Reading a minibinder's interface, swap by swap

The target is an alpha glucuronidase N-terminal domain-containing protein from Fusarium.

Target sequence: MLFRTAVVSSLALYGLAVAETGIDGWLRYKKLPYKAADNFKHPKSIITLNATKSSPVYTAGTELQDAFAGIFGEQVPRRFKGCDHQNSIIVGTLDAYHDACGKAQIPAVIEEDGFWLSTKGGSVKIVGHNERGALYGAFEYSSMLSQGNFSDISYVSNPTNAIRWTNE

Starting minibinder: MKKDIKELLKIFKFMKRIVEKGEFNEKNIKQLKIYQRKLKKIMRKVKKSNDLKLIRLVFRIYIMVNALLYYWDQNQ

Structure prediction before any mutation:
């Protein structure tokens, strides 16, 4: 009791939480009866275009790998270059995607922190205006997977107007 | 931000307890829905922070809460 301090910084609290609760082991995307996606074809690779360690796109790739490992028990390898529409997930900024894959028919303009998420055309495309947008798209796809949602989709998600906190 | 992290830990511990003990009932689901709304607010703040570790933690907790609520709805 005498050694308890009243205030800890955000980084210290985060580190303490991970150590005390085993959050990393517990948050591995499992324990739910995901309806068997009997026809869901697991990707052969996750391509994080131009990602460098500690970047948001690199983090997006790690989150996707963890999601497939936890939800499906699948080890999905990571690649950092190329364009492969034969059962892959391609993650990057719009510029990186165009450089690797050429122009795509994207249904709307991708705004800052926005993303295009598409499951059409043999690959999953998670393309952000910027790297944070791609990361948010990766979380959106991971959330879909965790809920057994394997819908065939293509859409752009943007922060609406200038006030992003009012959007659902 | 310090207050938001304490709330995240509370949400995680609650979620962990009900999952490990199998305490899926209307009371606990109602509380998970409250926590889901609080997580949305925390996510909006954390997205602005550039702290990738914190962003990852918040999103993982949020995704798991969503999955638990989905599981409950499918088994009603």
């Amino acid at each position: 009791m005498l050694f308890r301090t009243a205030v800890v910084s955000s980084l210290a609290l985060y580190g303490l939480a991970v150590a005390e609760t085993g959050i990393d082991g517990w948050l591995r995307y499992k324990k739910l009866p995901y309806k068997a996606a009997d026809n869901f074809k697991h990707p052969k690779s996750i391509i994080t275009l131009n990602a460098t360690k500690s970047s948001p796109v690199y983090t997006a790739g790690t989150e996707l790998q963890d999601a497939f490992a936890g939800i499906f028990g699948e080890q999905v390898p990571r690649r950092f270059k190329g364009c492969d529409h034969q059962n892959s997930i391609i993650v990057g900024t719009l510029d990186a995607y165009h450089d690797a894959c050429g122009k795509a028919q994207i249904p709307a303009v991708i705004e800052e922190d926005g993303f295009w998420l598409s499951t059409k055309g043999g690959s999953v495309k998670i393309v952000g205006h910027n790297e944070r947008g791609a990361l948010y798209g990766a979380f959106e796809y991971s959330s879909m997977l965790s809920q057994g949602n394997f819908s065939d989709i293509s859409y752009v998600s943007n922060p609406t107007n200038a006030i992003r906190w009012t959007n659902e | 931000m310090k207050k938001d992290i304490k709330e995240l830990l509370k949400i995680f511990k609650f979620m962990k307890r009900i999952v490990e003990k199998g305490e899926f009932n209307e009371k606990n689901i109602k509380q998970l829905k409250i926590y889901q709304r609080k997580l949305k607010k925390i996510m909006r703040k954390v997205k602005k922070s550039n702290d990738l570790k914190l962003i990852r933690l918040v999103f993982r907790i949020y995704i798991m809460v969503n999955a638990l609520l989905y599981y409950w709805d499918q088994n009603q």

Every structure and binding outcome here is a computed prediction, with no measurement behind it.

What does K16R, in the binder's first helix, do to the starting design?

Result: Predicted binding is about the same, and the start remains the running best. The binder shifts, but arginine lies against target W26 as lysine did, suggesting that either long, positive side chain serves.

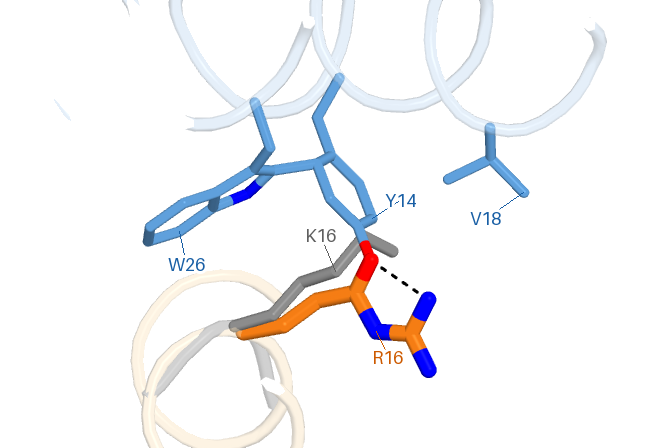
K16R, with the old side chain in gray, the new one in orange, and target Y14, V18 and W26 in blue. Here and below, any dashes link polar atoms that lie close in one sampled model; a bond that most other predictions lack is treated as absent in the text.

How does K47F/L52N/L57M, spanning the second and third helices, fare?

Result: This mutant is predicted to bind worse. F47 still rests on target Y136 but loses the backbone hydrogen bond to it. N52 gives up leucine's packing against target P56, and M57 only grazes target I23 and L27, where leucine sat against Y14 and I23. Any of these losses could contribute.

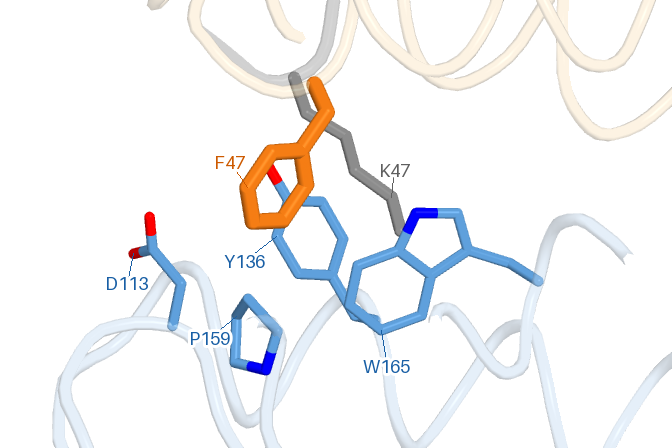
K47F beside target D113, Y136, P159 and W165.

What happens with R60Y, in the third helix?

Result: The modelled interface deteriorates. R60 forms salt bridges with target E63 and D66 and a hydrogen bond to the backbone of target L27. The mutant cannot be placed reliably, so its contacts are uncertain, but losing the positive charge beside an acidic patch is a likely cost.

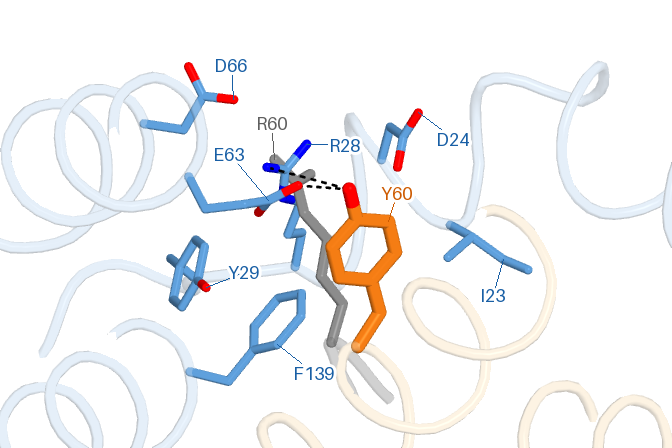
R60Y among target residues including Y29, E63 and D66.

What about R60N/I63L/L68M, all in that helix?

Result: The mutant is a poorer predicted binder. N60 hydrogen-bonds to target E63, but the salt bridges are gone. L63 spreads from target S143 onto S142 and S146, and M68 reaches target L32. The added packing apparently cannot make up for the arginine.

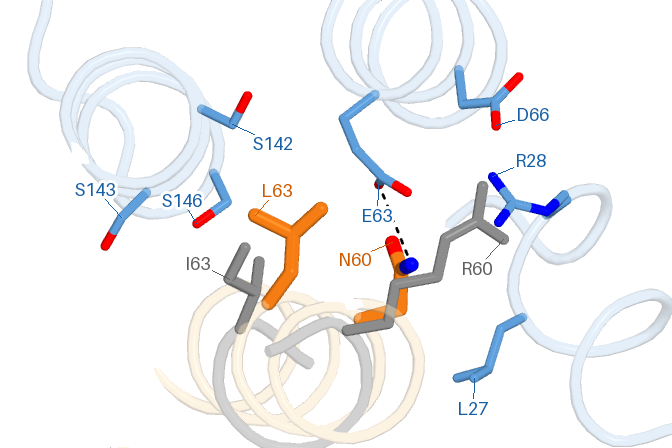
R60N and I63L with target residues including E63, D66, S142, S143 and S146.

How does the complex respond to I5L/L57M, in the first and third helices?

Result: This mutant is predicted to bind far more tightly and becomes the running best. The contacts do not explain why. I5 touched target L13, and L57 touched target Y14 and I23, yet neither replacement has a steady partner once the binder shifts. The credit cannot be divided between the swaps.

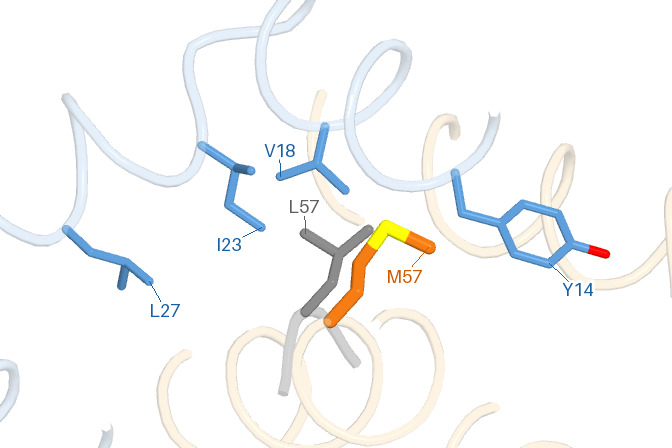
L57M with target Y14, V18, I23 and L27.

What follows from adding K13L/R44K/A67I, one swap in each helix?

Result: The swaps are predicted to destabilize the complex greatly. Binder position 13 has no steady partner before or after, while K44 loses arginine's salt bridge to target E168. A67 only brushed target L32, S146 and Q147, whereas isoleucine meets target I71 in a shifted pose. The lost charge pair or the added bulk may be responsible.

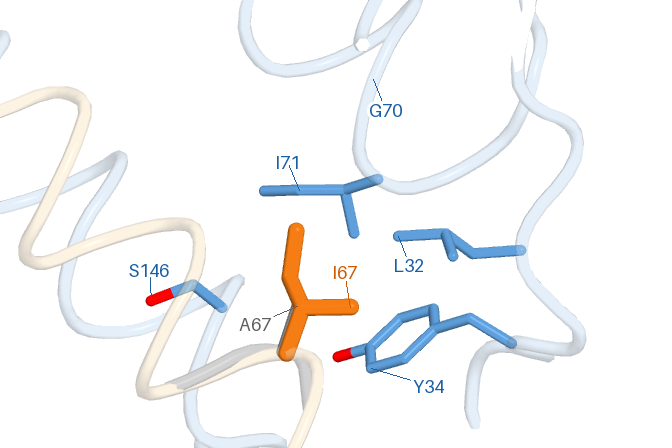
A67I with target L32, Y34, G70, I71 and S146.

How does F12L/Y71Q, in the first and third helices, compare?

Result: It is predicted to bind more weakly. F12 lies against target T21, G22, I23 and W26, while leucine merely skims target T21 and L27. Q71 trades a light touch on target P33 for packing against K30. Losing the broad ring at binder position 12 is a plausible cause, though not an isolated one.

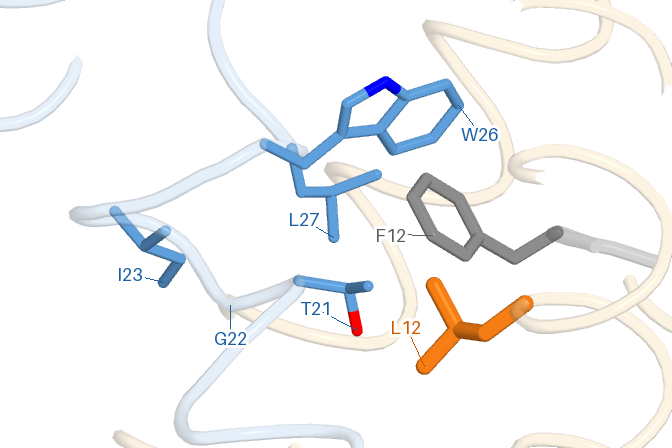
F12L with target T21, G22, I23, W26 and L27.

What is the effect of L9E/K40R/K53V, spread over all three helices?

Result: The mutant is predicted to bind worse. None of the old side chains holds a steady contact, and among the new ones only V53 even grazes the target, at I23. The binder moves, but these contacts offer no clear explanation.

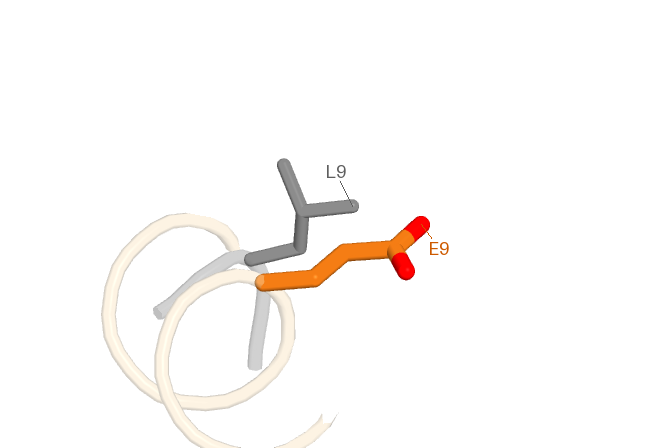
L9E, with no target residue near enough to draw.

And L9Y/E20V/K53E, in the first and third helices?

Result: The modelled interface deteriorates sharply. Y9 gains packing against target I23, V20 meets target L16 where glutamate brushed W26, and E53 finds no steady partner. Meanwhile the binder shifts and its R56 stops packing against target E63. New hydrophobic contacts evidently do not guarantee a gain.

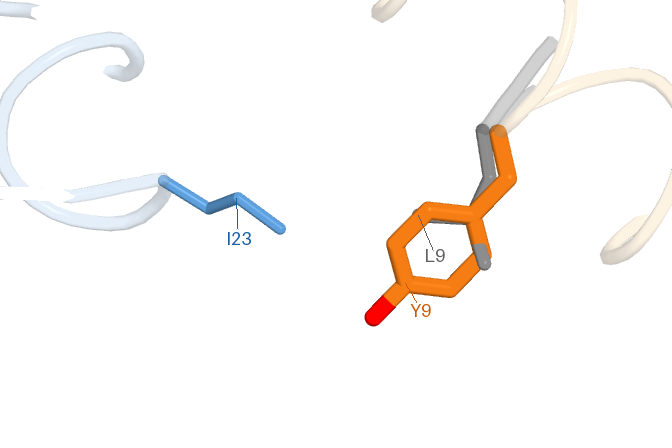
L9Y next to target I23.

What does L9K do on its own?

Result: This mutant is a far poorer predicted binder. Neither side chain contacts the target steadily, so no direct interaction explains it. Since every replacement of L9 accompanies a shift and a decline, leucine may help hold the first helix in position.

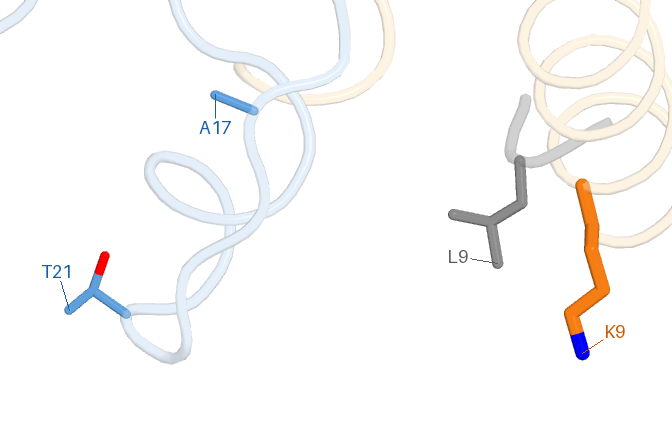
L9K with target A17 and T21.

How does L68Y, late in the third helix, turn out?

Result: It is predicted to bind better and joins the running best. Leucine scarcely reached target L32, while tyrosine packs against it, probably because the larger ring spans the gap. As the binder resettles, its L5 meets target S10 and its M57 meets target Y14 and I23.

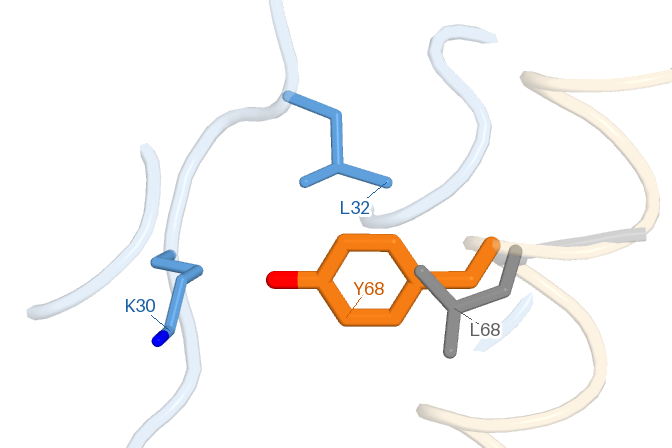
L68Y with target K30 and L32.

What comes of F12Y/Y68L/Y71I, which changes three aromatic positions?

Result: The mutant is predicted to bind far more weakly. Y12 keeps phenylalanine's contacts with target W26 and L27 but not I23. L68 lets go of target L32, and binder I71 loses tyrosine's hold on target P33 and Y34. Undoing the previous gain probably explains part of the drop.

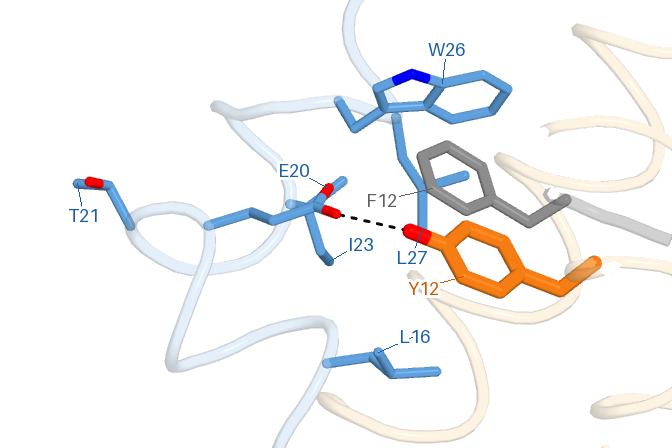
F12Y with target residues including I23, W26 and L27.

Where does K13Q/M64Q/Y71W, in the first and third helices, lead?

Result: Predicted binding hardly changes, so the running best stands. Q13 loses a faint contact with target T21. Where M64 lay against target W26 and L27, glutamine keeps L27 and hydrogen-bonds to its backbone and to target K30. W71 retains target P33 but not Y34, and binder R60 loses its hydrogen bond to target L27. Gains and losses may cancel.

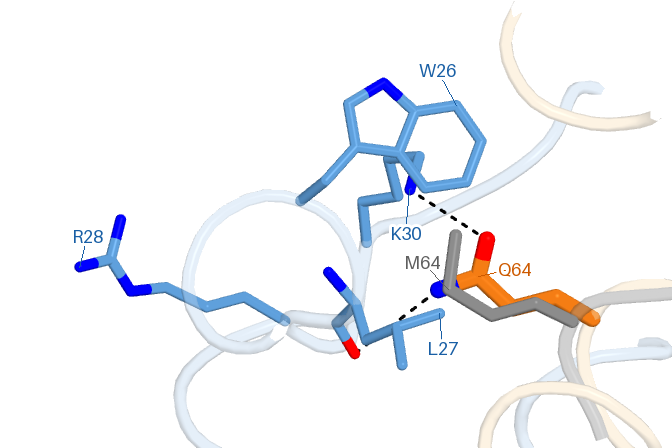
M64Q with target W26, L27, R28 and K30.

What about F12Y/I61S/Y70Q, in the same two helices?

Result: The modelled interface improves, and all three swaps carry forward. Y12 again keeps target W26 and L27, and Q70 rests on target Q147 as tyrosine did. S61 exchanges packing against target L27 for a hydrogen bond to W26. Elsewhere, binder K48 gains a salt bridge to target D113, though it also nears the like charge of R132. The new polar contacts may help, but no single swap can be credited.

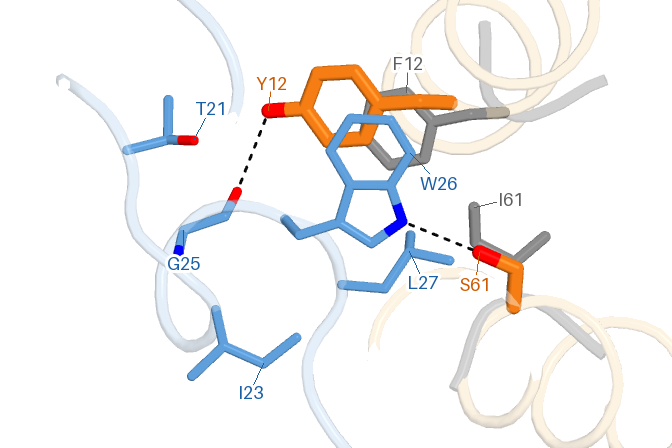
F12Y and I61S with target T21, I23, G25, W26 and L27.

How does M57D/M64Y, along the third helix, play out?

Result: The pair is predicted to destabilize the complex severely. M57 nestles among target Y14, I23 and W26, with a backbone hydrogen bond to W26, whereas aspartate only grazes Y14. Binder position 64 moves from target Y29 to W26, which binder Y12 no longer touches. A short, charged side chain probably suits this hydrophobic patch poorly, though Y64 may share the blame.

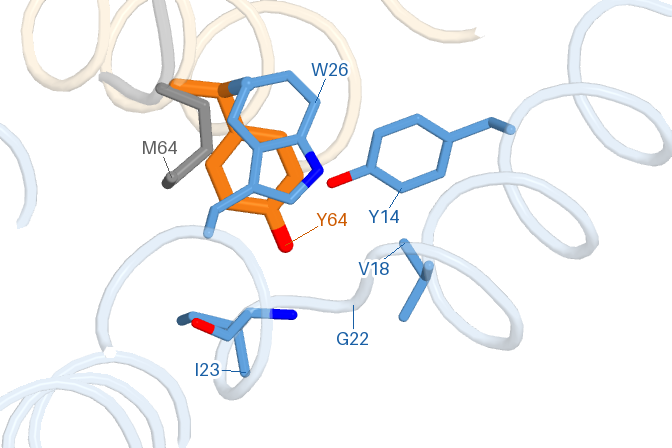
M64Y with target Y14, V18, G22, I23 and W26.

What does F59M/A67Q, also in the third helix, bring?

Result: The mutant is predicted to bind much worse. M59 keeps phenylalanine's partners, target Y136 and F139. Q67 keeps alanine's contact with target S146 and adds hydrogen bonds to the backbones of target K30 and S146. However, the binder shifts, parting its K48 from target D113 and its I55 from target F139, which may outweigh the local gains.

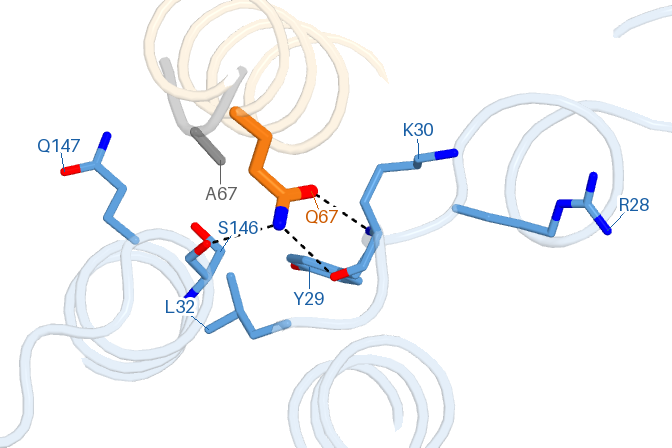
A67Q with target residues including K30, L32, S146 and Q147.

What difference does K45R, in the second helix, make?

Result: Predicted binding stays about level, and the swap is not kept. Neither residue engages the target steadily and the charge is preserved, which fits a tolerant position.

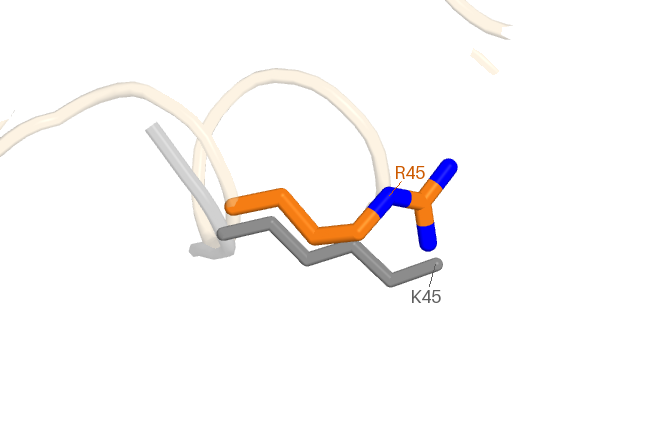
K45R, with no target residue close enough to show.

The overall best design carries I5L/F12Y/L57M/I61S/L68Y/Y70Q. It is predicted to bind far better than the start, and its interface is modelled with confidence.

Final sequence: MKKDLKELLKIYKFMKRIVEKGEFNEKNIKQLKIYQRKLKKIMRKVKKSNDLKLIRMVFRSYIMVNAYLQYWDQNQ

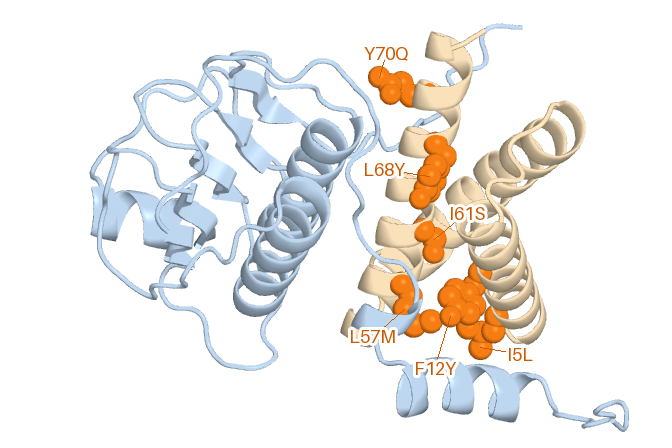
The final complex, with the target in pale blue, the binder in pale orange and side chains that differ from the start as orange spheres.

The predictions favor a binder whose third helix brings positive charge to target E63 and D66, through R56 and R60, and surrounds it with hydrophobic packing. Binder M57 covers target Y14, I23 and W26, while binder I55, F59 and I63 gather around target F139. Target W26 also takes a hydrogen bond from binder S61 and packing from the first helix's L8, L9 and an aromatic ring at position 12. Aromatic side chains at binder positions 68 and 71 suit target L32 and P33, with tyrosine at 68 the only gain traced to a single swap.

The predictions argue most directly against replacing binder R60 or L9. With less certainty, because the swaps came in groups, they disfavor a negative charge at binder position 57, a bulkier residue than alanine at 67, and removing the rings at 12, 59 or 71. They also favor judging the whole interface, since a swap that adds contacts locally can come with losses elsewhere.